The target is the TnsA endonuclease N-terminal domain-containing protein from Bacteroidota.

Target sequence: MKNKRPRTNQFKQAVENTPEVKNAHQEGLQAFKKDDRNKIELNNPKLCEGSVDIDTTVTTLYPQSNRWDYCLSYDGEVFFVEVHSANTSEVSTVIRKLQWLTDWLNNQAPRINALQAKRRHPFYWIQSNGFHILKTSSQFRQAIQHKIKPVAKLKL

Starting minibinder sequence: MTEEEEDAEMLEDLKDDAIYIMMKEGVVNPATFDENYASTQKKAEKKGLKMLKERKARRKAEKKQQ

Folding the sequences together gives this model.
């Protein structure tokens, strides 16, 4: 009689094979700080393959860098989430964080990078204190041009 | 909240995704985004509505996996 096998978690394997975050995989959204979890809506939580707090995990390696906050995997697709105040003066900071993340994924985390979402845009800025960007500002246009306009929640 | 209200909120998020995907595909030029704003929003509406239909179908299939 054959026992039911555990399903392969490709995200967990990718994280464990990424030296800088190898021990940082958490089940569900547990890697997200409590206040940030409520900003992620999952239709079927059983399809979440876990989460990683990137910023906290790599702080000692990149103490002076514009580190990105989190990633999570849902139904085989990885999404990258930055929770950040959404005012006009913060747009350049979030763009720099996205640039750091892109470089880090290419150079240090290619296995996680290979799983990034393709049906949806994989990078999300979630506003931590509401939306306070002047829509007439050049910063608002820059955010759109970098594909990183803030939203209230990520709904999967 | 009503399904219509939920769909409208989700469509606004999906329109942003649609613009970003079209930028990656070369359909929307980031450098001329302001000059082509109206046509871009029209394309984003069409693609966003398609993405909304696909999302609703996927969410239905996801619940059957429970």
């Amino acid at each position: 009689m054959k026992n039911k096998r555990p399903r392969t978690n490709q995200f967990k394997q990718a994280v464990e094979n990424t030296p800088e975050v190898k021990n940082a995989h958490q089940e569900g959204l547990q890697a997200f700080k409590k206040d940030d979890r409520n900003k992620i809506e999952l239709n079927n939580p059983k399809l979440c393959e876990g989460s990683v707090d990137i910023d906290t995990t790599v702080t000692t390696l990149y103490p002076q860098s514009n580190r990105w906050d989190y990633c999570l995997s849902y139904d085989g697709e990885v999404f990258f989430v930055e929770v950040h105040s959404a005012n006009t003066s913060e747009v350049s900071t979030v763009i720099r964080k996205l640039q750091w993340l892109t470089d880090w994924l290419n150079n240090q985390a290619p296995r996680i990078n290979a799983l990034q979402a393709k049906r949806r845009h994989p990078f999300y800025w979630i506003q931590s204190n509401g939306f306070h960007i002047l829509k007439t500002s050049s910063q608002f246009r820059q955010a759109i041009q970098h594909k990183i306009k803030p939203v209230a929640k990520l709904k999967l | 909240m009503t399904e219509e209200e939920e769909d409208a909120e989700m469509l606004e998020d999906l329109k942003d995704d649609a613009i970003y995907i079209m930028m990656k595909e070369g359909v929307v030029n980031p450098a001329t985004f302001d000059e082509n704003y109206a046509s871009t929003q029209k394309k984003a509406e069409k693609k966003g509505l398609k993405m909304l239909k696909e999302r609703k179908a996927r969410r239905k299939a996801e619940k059957k996996q429970q």

All structures and binding outcomes described here are computed predictions, and none comes from an experiment.

## Trial 1: D17N

Problem: What happens when D17N removes a negative charge from the binder's first helix?

Solution: Predicted binding is weaker, so the starting design remains the baseline. Asparagine keeps the hydrogen bond to target Y124 and adds one to the backbone of H121, but loses aspartate's salt bridge with R120. The charge seems worth more than the added hydrogen bond.

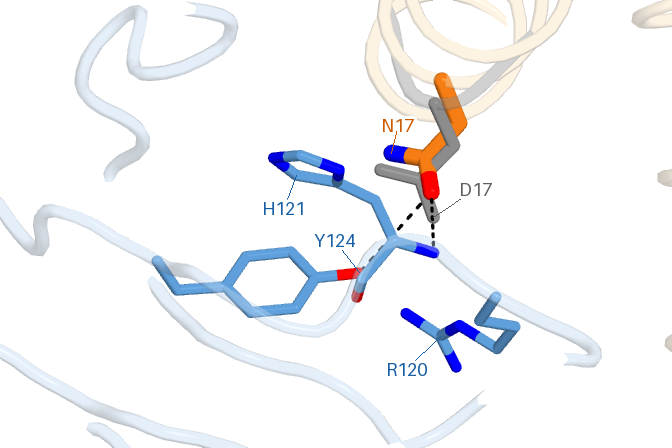
D17N, with the old side chain in gray, the new one in orange and target R120, H121 and Y124 in blue. Dashes in these pictures mark polar contacts in a single prediction; the text follows the consensus of the predictions, so the two can differ.

## Trial 2: M51W/R55W

Problem: How does the binder fare when M51W/R55W places tryptophans on its second helix?

Solution: Predicted affinity falls sharply. Position 51 only grazes the target before and after. Binder R55 sits near the like-charged target R120, whereas W55 lies against E41, N43, K155 and L156. Binder E9 meanwhile loses its salt bridge with target K155. The added bulk may disturb the fit, but neither edit is tested alone.

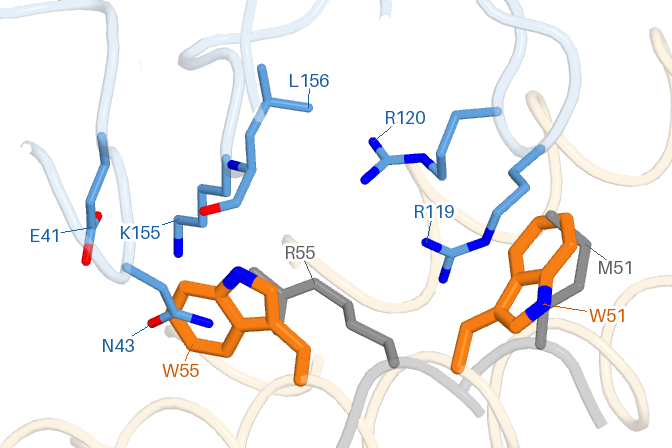
M51W/R55W with target E41, N43, R119, R120, K155 and L156.

## Trial 3: M10A/Y20S

Problem: M10A/Y20S shortens side chains on the first helix. What follows?

Solution: The variant is predicted to bind far worse and cannot be placed reliably on the target. In the baseline, binder M10 rests on target K155, while binder Y20 lies against target H121, I144 and K147 and hydrogen-bonds to the K149 backbone. Alanine and serine probably cannot cover those surfaces.

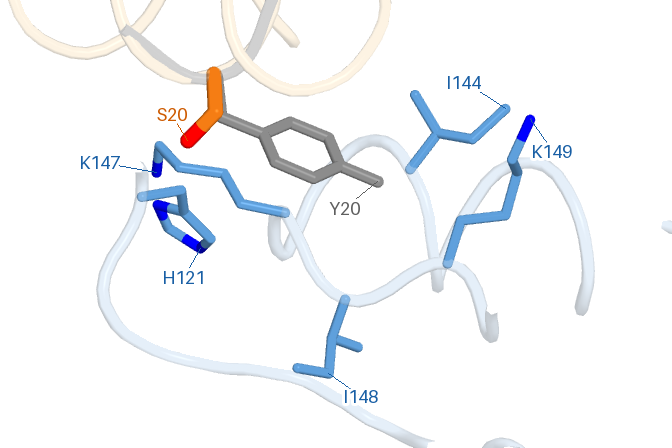
Y20S overlaid on the baseline pose, with target H121, I144, K147 and K149.

## Trial 4: D34E/R58F

Problem: What does D34E/R58F do, with a longer acid and a new aromatic ring on the second helix?

Solution: It underperforms badly in silico. Binder E34 keeps the salt bridge with target R141. Binder F58 meets target L47 but gives up arginine's salt bridge with D75, and backbone hydrogen bonds from the binder to target N43 and N44 disappear. These losses may explain the result, though the edits cannot be separated.

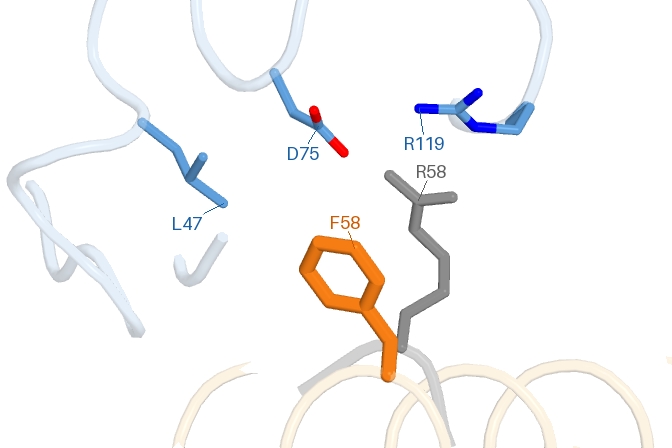
R58F with target L47, D75 and R119.

## Trial 5: D13G/E62D

Problem: D13G/E62D trims a side chain on each helix. Which way does the prediction move?

Solution: Predicted binding is much weaker, and no dependable pose emerges. Binder D13 only brushes the target in the baseline, while binder E62 hydrogen-bonds to target N43, N44 and Y74. Glycine may loosen the helix and aspartate shortens the reach, but either edit could be responsible.

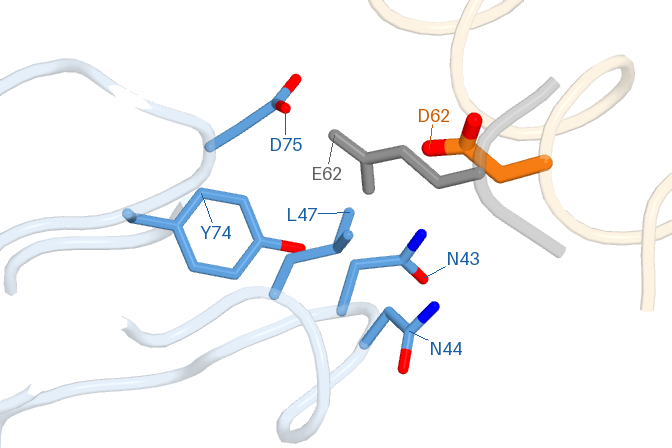
E62D overlaid on the baseline pose, with target N43, N44, L47, Y74 and D75.

## Trial 6: Y20T

Problem: What comes of Y20T, which keeps a hydroxyl on the first helix but removes the ring?

Solution: Predicted affinity drops steeply, and the binder's placement becomes uncertain. This edit isolates position 20. Threonine is probably too short to cover target H121, I144 and K147 or to reach the K149 backbone as tyrosine does.

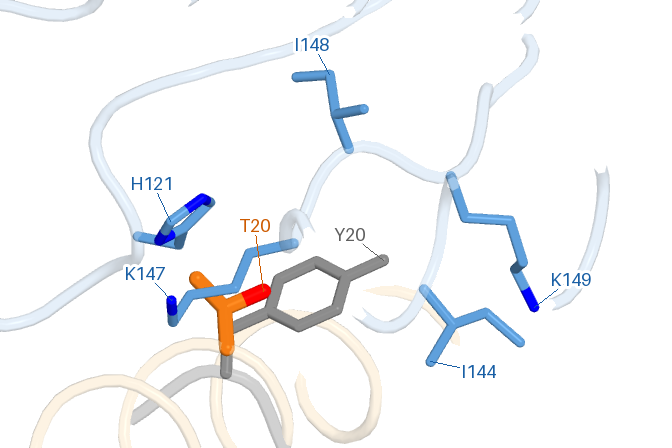
Y20T overlaid on the baseline pose, with target H121, I144, K147 and K149.

## Trial 7: Y20Q

Problem: How does Y20Q, with a flexible amide at the same position, compare with the baseline?

Solution: It is predicted to bind far worse, again without a trustworthy pose. Glutamine can form hydrogen bonds and reaches farther than threonine, which suggests that tyrosine's broad aromatic face is what this patch needs.

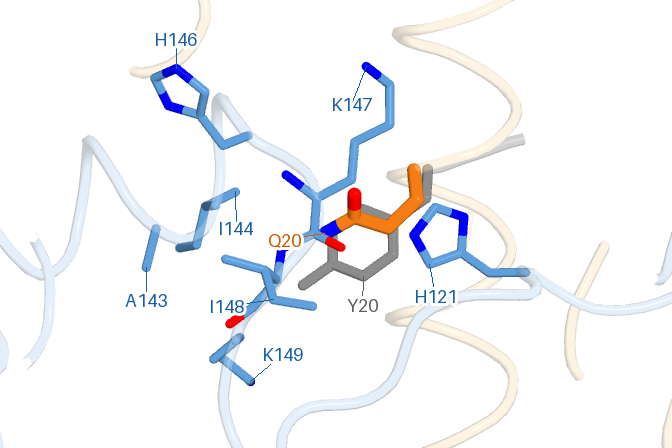
Y20Q overlaid on the baseline pose, with target H121, I144, K147 and K149.

## Trial 8: K24R/E62F

Problem: K24R/E62F exchanges bases on the first helix and replaces an acid with a ring on the second. What is the effect?

Solution: Predicted binding is stronger, and this variant becomes the baseline. Binder K24 lies against target K147, whereas R24 meets K118 and hydrogen-bonds to its backbone. Binder F62 gives up glutamate's hydrogen bonds and removes a negative charge near target D75. The pose shifts, so that binder D13 gains salt bridges with target R120 and K149 while binder D16 loses its own with K149. The gain belongs to the pair of edits.

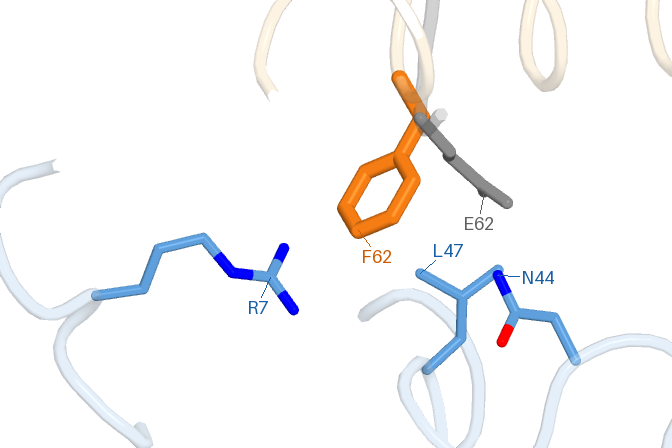
E62F, with the old binder overlaid on the new pose, near target R7, N44 and L47.

## Trial 9: R55E

Problem: What happens when R55E reverses a charge on the second helix?

Solution: Predicted affinity rises, and R55E joins the baseline. Binder R55 holds a positive charge close to target R120, whereas E55 makes no lasting contact. Relief of repulsion is the likely benefit, and it apparently outweighs the lost salt bridge between binder R58 and target D75.

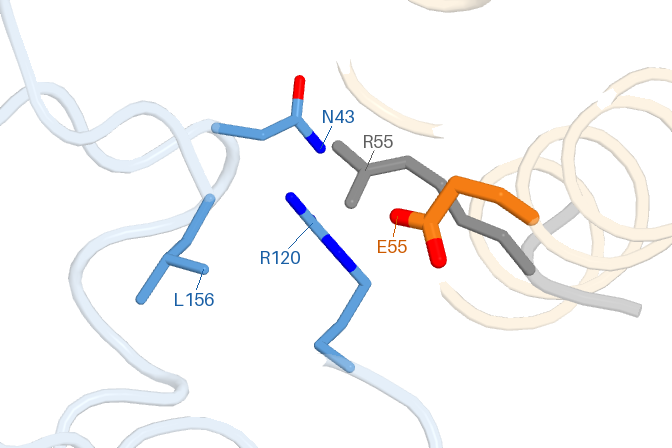
R55E with target N43, R120 and L156.

## Trial 10: F62E

Problem: F62E restores glutamate near the end of the second helix. How does the design respond?

Solution: Predicted binding is about the same, and the baseline keeps F62. In this baseline the ring rests against target L47 and D75, while glutamate only brings a like charge near D75. The indifference hints that K24R mattered more in trial 8, although the background now differs.

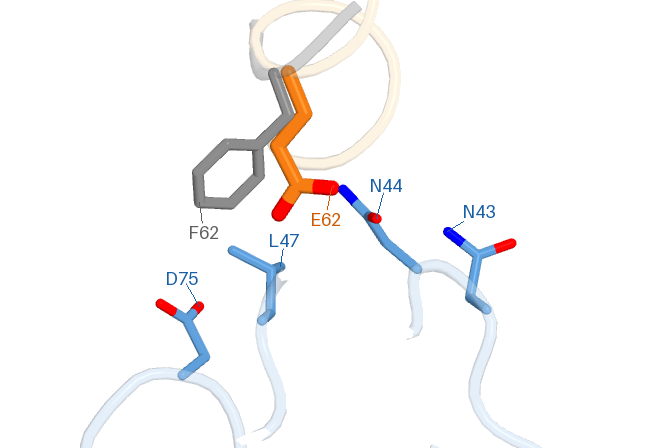
F62E with target N43, N44, L47 and D75.

## Trial 11: D17Q/Y20D

Problem: What if D17Q/Y20D moves a negative charge one turn along the first helix?

Solution: The variant underperforms severely in silico, with no reliable bound arrangement. Baseline D17 forms salt bridges with target R120 and K149, and binder Y20 covers target H121, I144 and K147 through K149. Losing both the charge at 17 and the ring at 20 plausibly compounds the costs seen in the single edits.

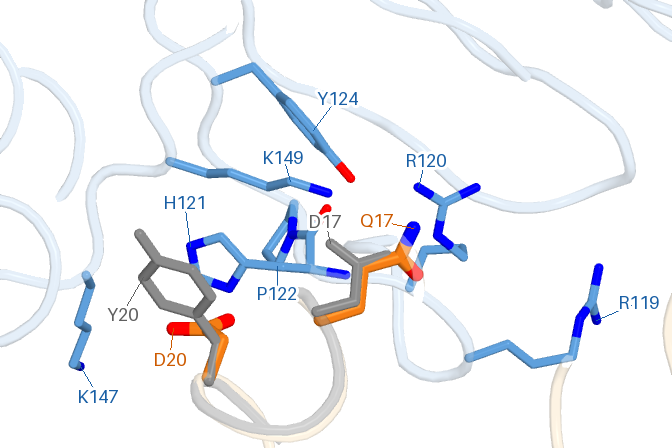
D17Q/Y20D overlaid on the baseline pose, with target R120, H121, Y124, K147 and K149.

## Trial 12: D16V

Problem: What comes of D16V, which trades an acid on the first helix for a small hydrophobic side chain?

Solution: The variant outperforms the baseline in silico and takes its place. Binder D16 forms a salt bridge with target K135, whereas valine nestles against F140, I144 and K149. Binder D17 also gains a hydrogen bond to the backbone of target H121, while losing the one to Y124. Covering this nonpolar patch appears more valuable than the old ion pair.

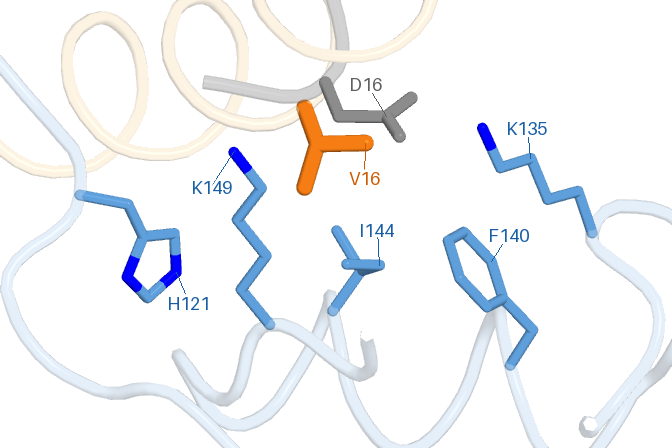
D16V with target H121, K135, F140, I144 and K149.

## Trial 13: R24E

Problem: How does the binder fare when R24E reverses a charge late in the first helix?

Solution: Predicted affinity falls a long way. Binder E24 forms a salt bridge with target K147, but arginine's hold on K118 and its backbone is gone. Binder D17 also loses contact with target H121. A new salt bridge seemingly cannot repay the disruption along this target loop.

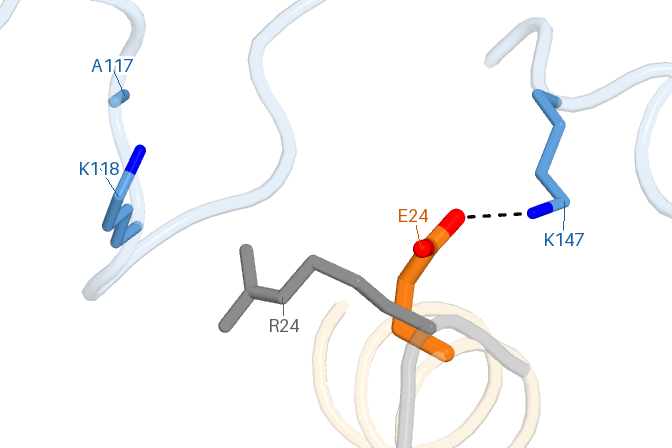
R24E with target A117, K118 and K147.

## Trial 14: Y37E

Problem: Y37E replaces a ring on the second helix with an acid. What follows?

Solution: The variant is predicted to bind worse. Binder Y37 leans on target R141, while glutamate finds no steady partner despite its complementary charge. A flat ring probably suits this approach to the arginine better.

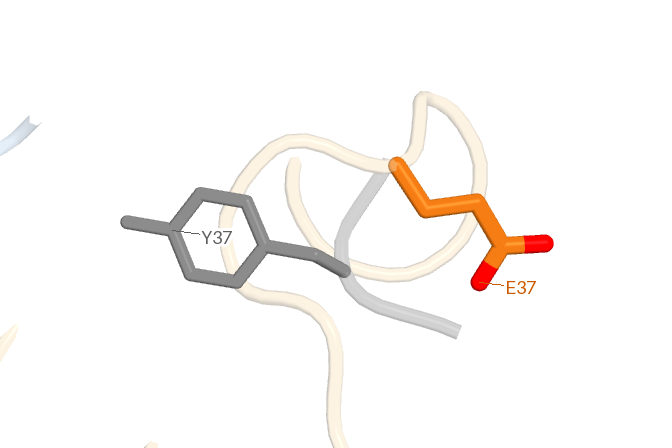
Y37E, with the old binder overlaid on the new pose and no target residue close enough to draw.

## Trial 15: M23D

Problem: What does M23D do by putting a short acid on the first helix?

Solution: Predicted binding weakens. Binder M23 lies against target Q145, whereas aspartate only skims K147, and binder F33 loses its contact with Q145 too. The site seems to prefer a longer, nonpolar side chain.

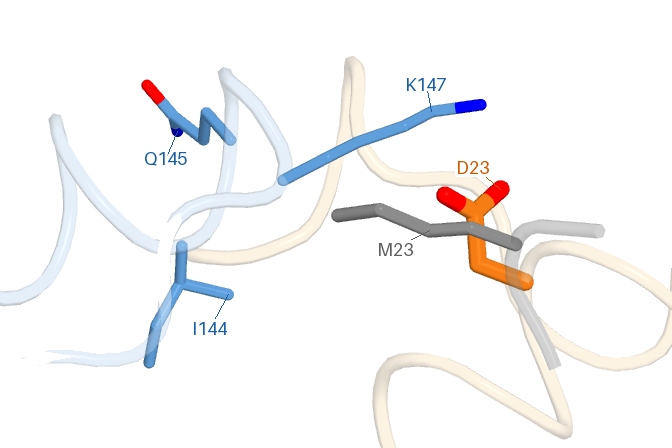
M23D with target I144, Q145 and K147.

## Trial 16: P30M

Problem: What is the effect of P30M, in the loop between the binder's helices?

Solution: It underperforms in silico. Methionine touches target I144 and Q145, but the hydrogen bond from the binder's backbone to Q145 is lost, as is binder D17's contact with target H121. Proline's rigidity may hold the loop in a useful shape.

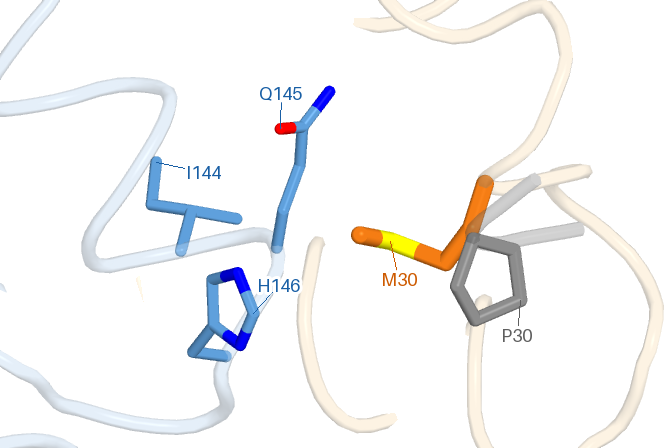
P30M with target I144, Q145 and H146.

## Trial 17: D34R/R59V

Problem: D34R/R59V reverses one charge on the second helix and removes another. Which way does the prediction move?

Solution: Predicted binding is far weaker, and the baseline stands. Binder D34 forms a salt bridge with target R141, while R34 has no stable contact, and the pose shifts. Binder V59 still touches target N43, as R59 does. The lost charge pairing is a plausible cause, though it is not tested alone.

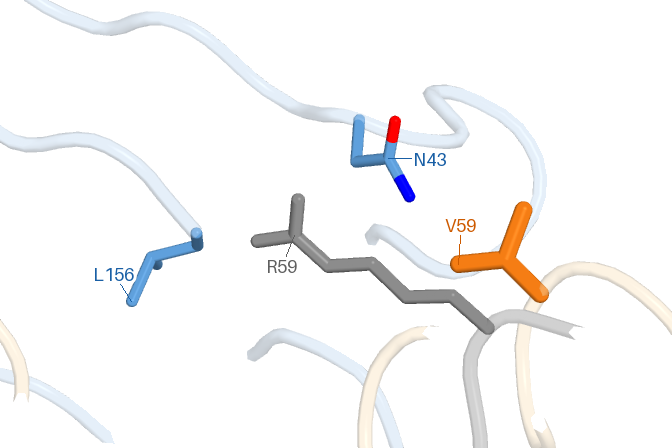
R59V with target N43 and L156.

## What the target wants

The best design overall carries D16V/K24R/R55E/E62F and is predicted to bind far better than the start, with a confidently modelled interface.

Final sequence: MTEEEEDAEMLEDLKVDAIYIMMREGVVNPATFDENYASTQKKAEKKGLKMLKEEKARRKAFKKQQ

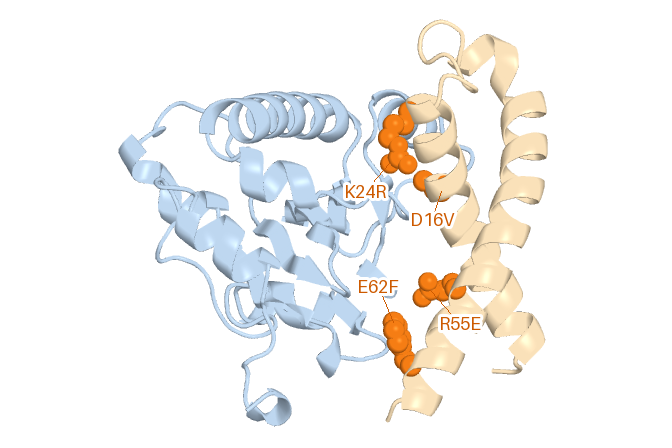
The final complex, with the target in pale blue, the binder in pale orange and the side chains of D16V/K24R/R55E/E62F as orange spheres.

The predictions favor a first helix that combines well-placed acids with nonpolar surface. Binder D13 and D17 pair with target R120 and K149, and a small hydrophobic residue at 16 covers target F140 and I144. Tyrosine is favored at binder position 20, against target H121, P122 and K147. So are methionine at 23, beside target Q145, and arginine at 24, reaching the backbone of target K118.

Beyond that helix, the predictions favor proline at binder position 30, with an acid at 34 and an aromatic ring at 37 facing target R141. Binder position 55 does better as glutamate than as arginine, while 62 accepts either phenylalanine or glutamate.

They disfavor neutralizing binder D17, replacing Y20 with a smaller polar residue, and placing acids at 23, 24 or 37. Although this face of the target is rich in lysine and arginine, negative charge is predicted to help only at particular positions.